# Editing a nanobody against a nuclear transport factor 2 family protein

The site on this gammaproteobacterial nuclear transport factor 2 family protein poses a mixed chemical problem. Aromatic and aliphatic side chains lie among charged ones, so a binder must cover greasy surface without burying a charge that has no partner.

Target sequence: MNDSKKLEHFLHVQVEHWNKGDKEGFLGCYRDIAENGLDIEYVGYPKADPWVTLNAMWDQEREKIRIDILAAIVSGNEAACHHRNNRTTGEPATHTIELYKFENGHLSARYFIGR

Starting nanobody: QVQLAETGGGLVQPGGARTLSCAASESLLITADMGWYRQAPGKPRELVAEIDYNGRANYGDSLKGRFTISRDNAANTVNLQMNNLAPEDTALYYCNAEVILYLSLLEYWGQGTQVTVSS

Predicted complex (target, then binder):
Amino acid sequence: MNDSKKLEHFLHVQVEHWNKGDKEGFLGCYRDIAENGLDIEYVGYPKADPWVTLNAMWDQEREKIRIDILAAIVSGNEAACHHRNNRTTGEPATHTIELYKFENGHLSARYFIGR
Amino acid sequence: QVQLAETGGGLVQPGGARTLSCAASESLLITADMGWYRQAPGKPRELVAEIDYNGRANYGDSLKGRFTISRDNAANTVNLQMNNLAPEDTALYYCNAEVILYLSLLEYWGQGTQVTVSS
């Protein structure tokens, strides 16, 4: 599977695992694609350890958020996604724009969070 | 639960100066954009100044460099230095924090502190 196909597969499968409550599958998607490293950045904020970030995101947000993929566009080794983060508590949704680069087993993700 | 407490309001003469301070009750664990808004009687609430985690500041259009926002992340405070105050600056001044928590965006408001510039 070429990098574009791997990236496209990852973008959808990670959300599938999130929505069905499968933490090991969710983290596993990142482990599988990011064999040579993972970076996660909230744009404008200091980077943290990506695995600490993913675990904390799951532990603090998974039960109260369901994710809809509104758009996912892959071009070569890069992708842009628009997620709607629906809240099970009835509060207004938030939105994430995710920008991905994938090269030589390294995945870089940049997140913009908004209303 | 984060709570914001404003101090520094009161009565001031035209041309005077005031420093408003806002203290957060807890450390803001990820990062917060913090700022000041004001509401004068009969007017909508408006942005006075905001400052991101990295110290980048943005100001409301009409403030003409008279106001300066600063933050101390170690102290969990944000300050607003107001110079050359005029009666049109009379308003209730609110501290605001907007926090990104992974997939959530949380917003906190203080109760406000009144600044009154004598006419």
């Amino acid at each position: 599977m070429n990098d574009s196909k791997k990236l496209e597969h990852f973008l959808h499968v990670q959300v599938e695992h999130w929505n069905k409550g499968d933490k090991e599958g969710f983290l596993g998607c990142y482990r599988d694609i990011a064999e040579n490293g993972l970076d996660i950045e909230y744009v404008g904020y200091p980077k943290a350890d990506p695995w600490v970030t993913l675990n904390a995101m799951w532990d603090q947000e998974r039960e109260k958020i369901r994710i809809d993929i509104l758009a996912a566009i892959v071009s070569g080794n890069e992708a842009a996604c628009h997620h709607r983060n629906n809240r099970t508590t009835g509060e207004p949704a938030t939105h994430t724009i995710e920008l991905y680069k994938f090269e030589n087993g390294h995945l870089s993700a940049r997140y913009f969070i908004g209303r | 639960q984060v709570q914001l407490a404003e101090t520094g309001g009161g009565l001031v003469q035209p041309g005077g100066a005031r420093t408003l301070s806002c203290a957060a009750s807890e450390s803001l664990l990820i990062t917060a954009d913090m700022g000041w808004y004001r509401q004068a009687p009969g007017k909508p609430r408006e942005l006075v100044a905001e400052i991101d985690y990295n110290g980048r500041a943005n100001y409301g259009d009409s403030l003409k460099g008279r106001f300066t926002i600063s933050r101390d992340n170690a102290a969990n405070t944000v300050n607003l230095q107001m110079n050359n105050l005029a009666p049109e600056d009379t308003a209730l001044y609110y501290c605001n924090a907007e926090v990104i928590l992974y997939l959530s965006l949380l917003e906190y408001w203080g109760q406000g502190t009144q600044v009154t510039v004598s006419s």

Numbering runs sequentially along each chain, rather than by an antibody scheme. The nanobody engages mainly through CDR3, with further contacts from CDR1 and CDR2. Each trial edits the best design so far, called the parent sequence. All structures and effects on binding are computed judgments of a modeled interface, and none is measured.

## Trial 1: I100S/L105P

Both edits fall in CDR3, where Ile100 packs on the target's Tyr42, Tyr45 and Ile113, and Leu105 on its Gly114 and Arg115. The modeled complex suggests that I100S/L105P greatly loosens binding. No reliable pose emerges. Serine gives up hydrophobic surface and proline constrains the backbone, so either could be responsible.

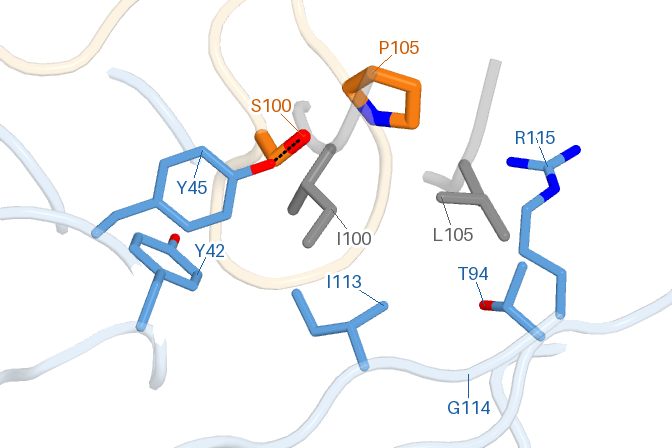
I100S/L105P near target Tyr42, Tyr45, Ile113 and Arg115, with old side chains gray, new ones orange and target residues blue. These views use one predicted model apiece and draw its polar contacts as dashes; the text goes by what most predictions agree on, which may be fewer bonds.

## Trial 2: Y102N/L103M

The binder's Tyr102 lies along the target helix from Thr53 to Glu61, its backbone hydrogen-bonded to Tyr42. Its neighbor Leu103 packs on target Trp18, Met57, Glu61 and Ile65. For binding, Y102N/L103M is predicted to be harmful. Asn102 touches target Trp18 and Glu61, while Met103 packs on Met57 and Tyr111. The loop seems to reseat, perhaps because a small amide cannot cover the helix as a ring does.

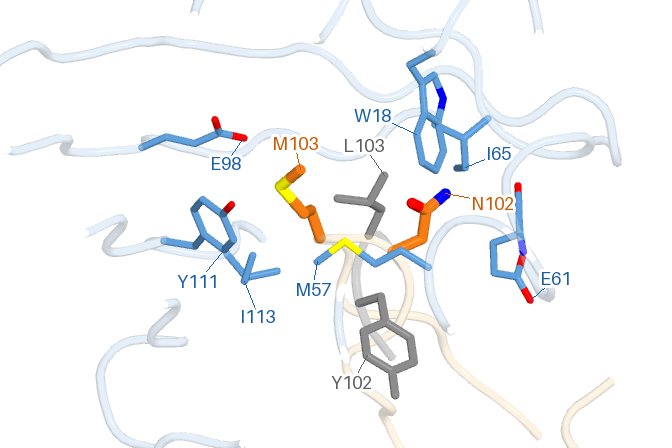
Y102N/L103M with target Trp18, Met57, Glu61 and Tyr111.

## Trial 3: R56L/L103P

Arg56 in CDR2 has no consistent contact with the target, whereas Leu103 adds to its packing backbone hydrogen bonds with target Glu61 and Thr94. The expected effect of R56L/L103P on affinity is severely detrimental. The complex cannot be modeled with confidence. Proline, which lacks both leucine's reach and a backbone NH, is the likelier cause.

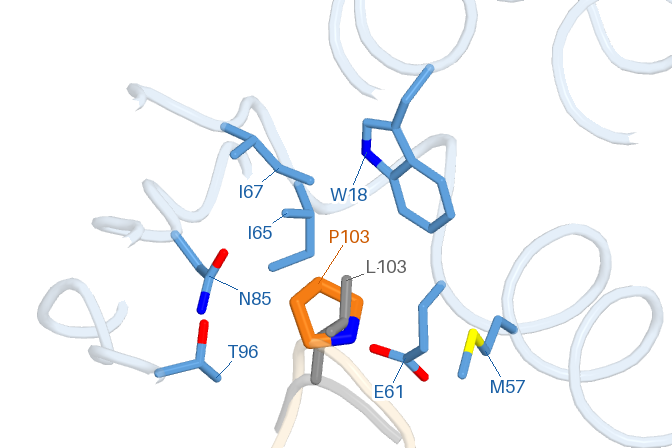
L103P with target Trp18, Met57, Glu61 and Ile65.

## Trial 4: D33T/L103P

Here proline replaces Leu103 alongside an edit to CDR1's Asp33, which hydrogen-bonds to target Tyr45. In the model, D33T/L103P seems highly unfavorable to binding. Again there is no convincing pose. The shared edit casts suspicion on proline, although it is never tested alone.

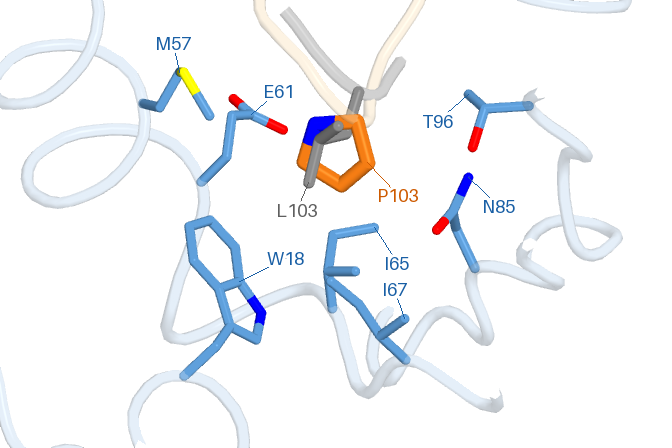
L103P beside target Trp18, Met57, Ile65 and Asn85.

## Trial 5: L101Y

Leu101 in CDR3 only grazes the target's Gln60 and Glu61. The L101Y variant is predicted to bind more strongly, and it becomes the parent sequence. Tyr101 packs on both residues and hydrogen-bonds to Gln60, while the backbone of binder Leu103 trades its bond to target Glu61 for one to Asn85. The longer side chain probably reaches helix surface that leucine leaves unused.

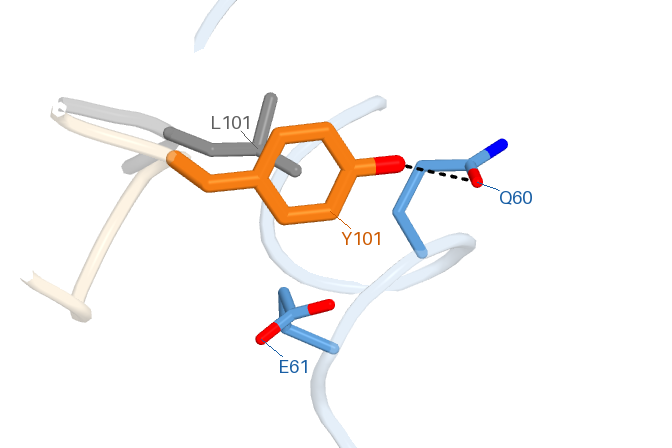
L101Y with target Gln60 and Glu61.

## Trial 6: Y53T/Y101T

Threonine replaces both CDR2's Tyr53, which packs on target Tyr45 and Pro46, and the new Tyr101 beside target Gln60 and Glu61. The modeled complex suggests that Y53T/Y101T loosens binding considerably. Thr53 makes no lasting contact, and Thr101 offers only a hydrogen bond to Glu61. Short side chains apparently cannot replace the packing at these separate patches, though each edit's share is unknown.

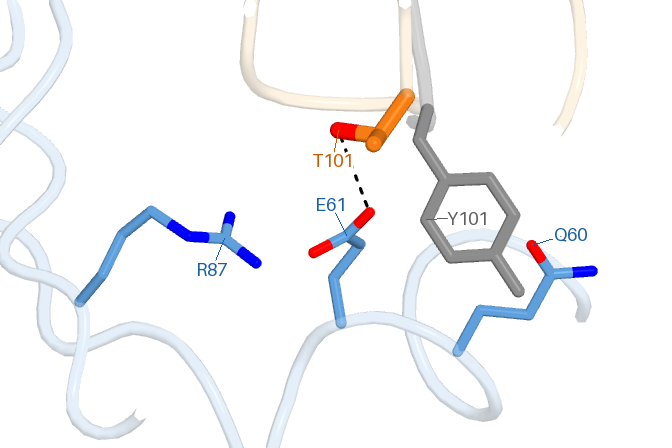
Y101T with target Gln60, Glu61 and Arg87.

## Trial 7: Y53G/Y102F

These edits remove the binder's Tyr53 side chain from target Tyr45 and Pro46, and take the hydroxyl off Tyr102, which rests on the target helix. For binding, Y53G/Y102F is computed to be harmful. Gly53 scarcely reaches Tyr45, whereas Phe102 keeps tyrosine's contacts and adds target Thr53. That points to the missing CDR2 ring as the probable cost.

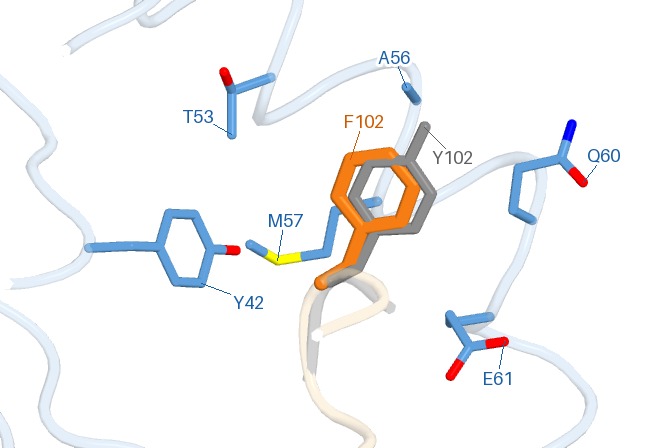
Y102F with target Tyr42, Thr53, Ala56, Met57, Gln60 and Glu61.

## Trial 8: E98D/S104T

In CDR3, Glu98 forms a salt bridge with target Arg115, and Ser104 packs on and hydrogen-bonds to target Arg87. No appreciable effect on affinity is expected from E98D/S104T, and the parent sequence stays. Asp98 keeps the bridge, while Thr104 keeps Arg87 and adds a hydrogen bond to target Glu61. Both edits preserve the functional group, which plausibly explains the tolerance.

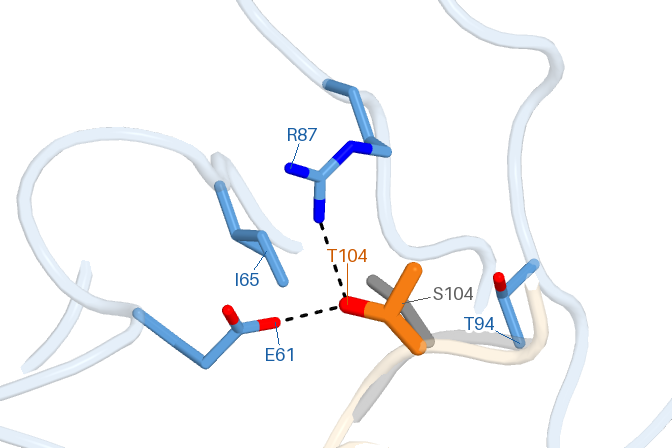
S104T with target Glu61, Ile65, Arg87 and Thr94.

## Trial 9: L103V/S104E

The binder's Leu103 now packs on target Trp18, Met57 and Ile65, with Ser104 next door against target Arg87. It seems from the model that L103V/S104E is very unfavorable to binding. No dependable pose is found. Valine may be too short, and glutamate, though complementary to Arg87, could be repelled by target Glu61.

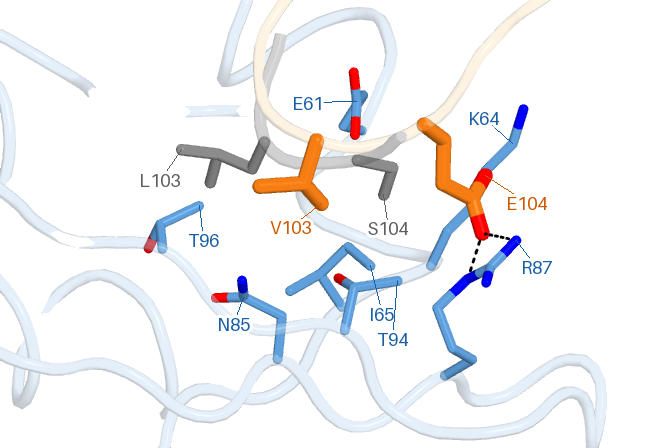
L103V/S104E with target Glu61, Ile65, Asn85 and Arg87.

## Trial 10: L103T

This time the binder's Leu103, nestled against target Trp18, Met57 and Ile65, is edited alone. The L103T variant is predicted to bind far less strongly. Thr103 hydrogen-bonds to target Glu61 but loses the hydrophobic packing, and binder Ser104 and Leu105 shed contacts too. I infer that leucine's nonpolar reach seats this stretch of loop, which also fits the valine and proline variants.

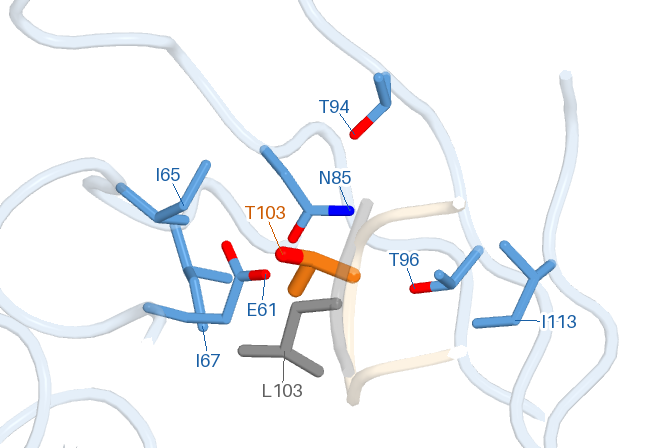
L103T with target Glu61, Ile65, Ile67 and Asn85.

## Trial 11: Y53R/I100Y

The binder's Tyr53 and Ile100 both touch target Tyr45, the former also meeting Pro46 and the latter Tyr42 and Ile113. The modeled complex suggests that Y53R/I100Y sharply loosens binding. Arg53 hydrogen-bonds to the backbone of target Gly44 but leaves Pro46, while Tyr100 gains Gly114 and loses Tyr42. The new contacts may be poor substitutes for a close nonpolar fit.

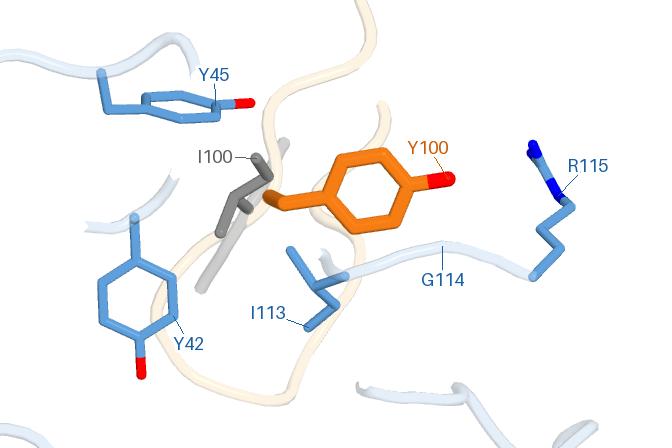
I100Y with target Tyr42, Tyr45, Ile113 and Gly114.

## Trial 12: Y101F

This edit removes the hydroxyl from binder Tyr101, which hydrogen-bonds to target Gln60 and packs on Gln60 and Glu61. For binding, Y101F is predicted to be inconsequential, so tyrosine stays. Phe101 retains the packing without the hydrogen bond, suggesting that the bond contributes little.

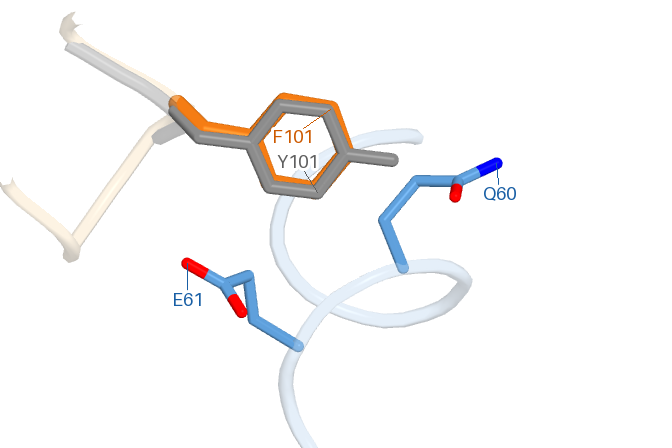
Y101F with target Gln60 and Glu61.

## Trial 13: Y101K/Y102F

Both CDR3 tyrosines lie on the target helix, Tyr101 by Gln60 and Glu61, and Tyr102 across Ala56, Met57, Gln60 and Glu61. The expected effect of Y101K/Y102F on affinity is beneficial, and both edits enter the parent sequence. Lys101 forms a salt bridge with Glu61, despite the like charge of target Lys64 nearby, and Phe102 adds target Thr53. Binder Asp33 also pairs with target Arg115. Charge pairing and better ring packing could both help, but neither edit is isolated.

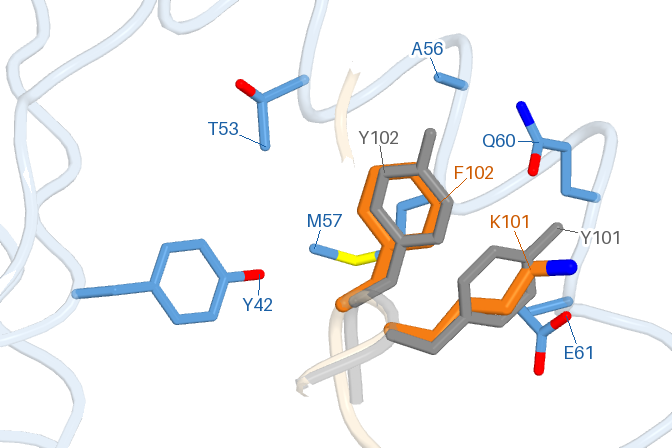
Y101K/Y102F with target Thr53, Met57, Gln60 and Glu61.

## Trial 14: E98D

The binder's Glu98, still salt-bridged to target Arg115, is shortened by a methylene. In the model, E98D appears to make no real difference to binding, and it is not kept. Asp98 preserves the bridge, presumably because the flexible arginine accommodates either length.

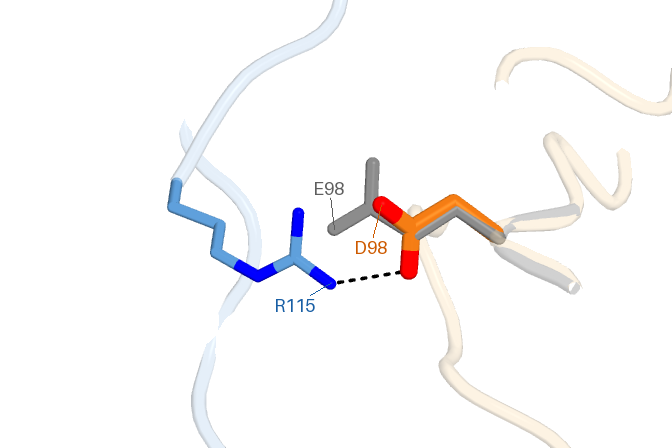
E98D with target Arg115.

## Trial 15: E26G/E98W

Glu26 in CDR1 merely brushes target Gln60, while Glu98 pairs with target Arg115. The E26G/E98W variant is predicted to bind more strongly, and it becomes the parent sequence. Gly26 has no persistent contact, Trp98 packs on Arg115, and binder Ala32 gains target Tyr45. An indole can stack against arginine while another acid, such as binder Asp33, balances the charge. Glycine may also contribute, so tryptophan cannot take sole credit.

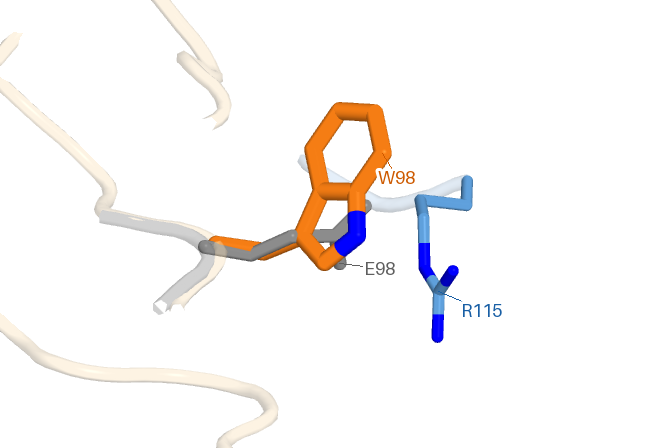
E98W with target Arg115.

## Trial 16: F102I

The binder's Phe102 spans target Thr53, Ala56, Met57, Gln60 and Glu61. The modeled complex suggests that F102I loosens binding. Ile102 keeps the backbone hydrogen bond to target Tyr42 but loses Thr53 and Gln60. Hydrophobicity alone seems insufficient, and a broad ring probably covers this helix better.

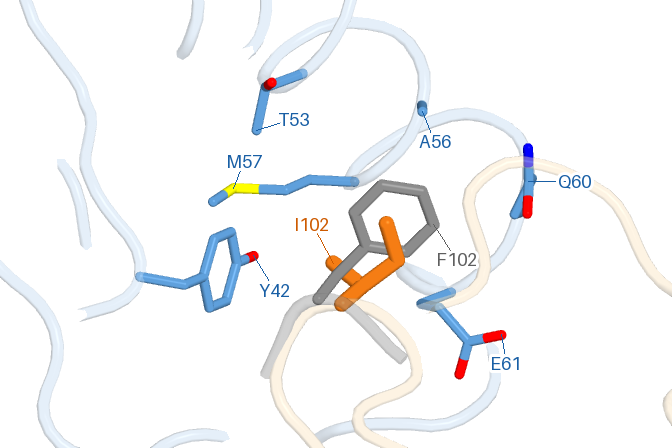
F102I with target Tyr42, Thr53, Ala56, Met57, Gln60 and Glu61.

## Trial 17: W98E/I100L

Binder Trp98, packed on target Arg115, reverts to glutamate, and Ile100, against target Tyr42, Tyr45 and Ile113, becomes leucine. For binding, W98E/I100L is predicted to be harmful. The salt bridge returns and Leu100 keeps the same partners, but binder Ile30 loses target Tyr42 and Leu105 loses Gly114. The result fits a preference for tryptophan, though leucine's different branching could equally matter.

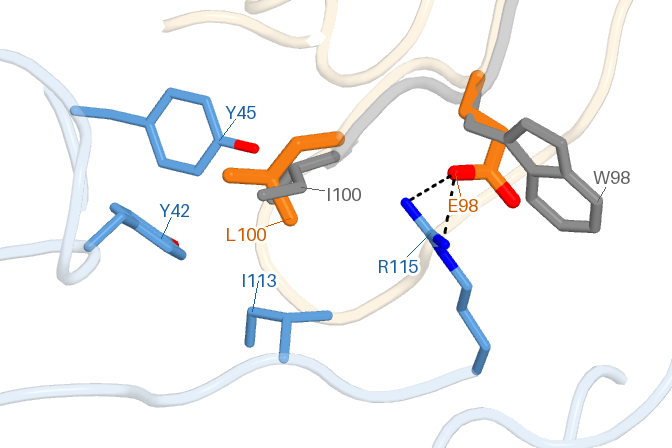
W98E/I100L with target Tyr42, Tyr45, Ile113 and Arg115.

## The resulting design

The best design carries E26G/E98W/L101K/Y102F. Its interface is modeled with confidence, and it is predicted to bind far better than the starting nanobody.

Final sequence: QVQLAETGGGLVQPGGARTLSCAASGSLLITADMGWYRQAPGKPRELVAEIDYNGRANYGDSLKGRFTISRDNAANTVNLQMNNLAPEDTALYYCNAWVIKFLSLLEYWGQGTQVTVSS

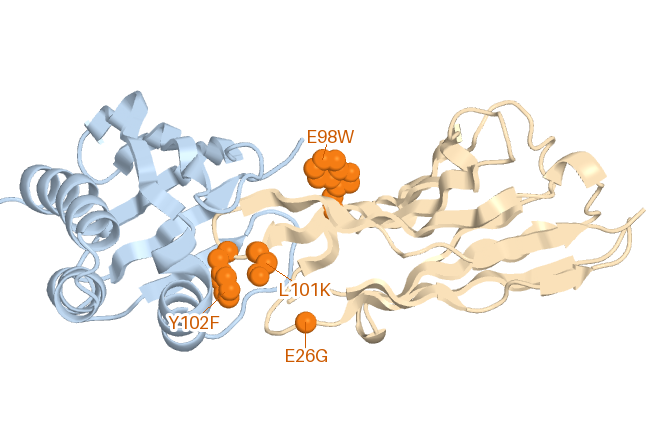
The whole final complex, with the target pale blue, the binder pale orange and side chains that differ from the start as orange spheres.

## What this target wants

The predictions favor a hydrophobic CDR3 core: leucine at 103 against target Trp18 and Met57, an aromatic ring at 102 along the helix, and isoleucine at 100 among Tyr42, Tyr45 and Ile113. Binder Tyr53 is worth keeping on target Tyr45 and Pro46, as is Leu105 on Gly114 and Arg115, although the evidence for positions 53, 100 and 105 comes only from paired edits.

Around that core, the models favor a long side chain at binder position 101, either aromatic or a lysine paired with target Glu61, and a small hydroxyl residue at 104 beside target Arg87. Target Arg115 accepts either acid at 98, but the best design packs tryptophan against it while binder Asp33 and Glu50 supply the salt bridges.

The predictions argue against short or polar side chains in the core, against proline at 103 or 105, and against giving up broad packing for a new hydrogen bond.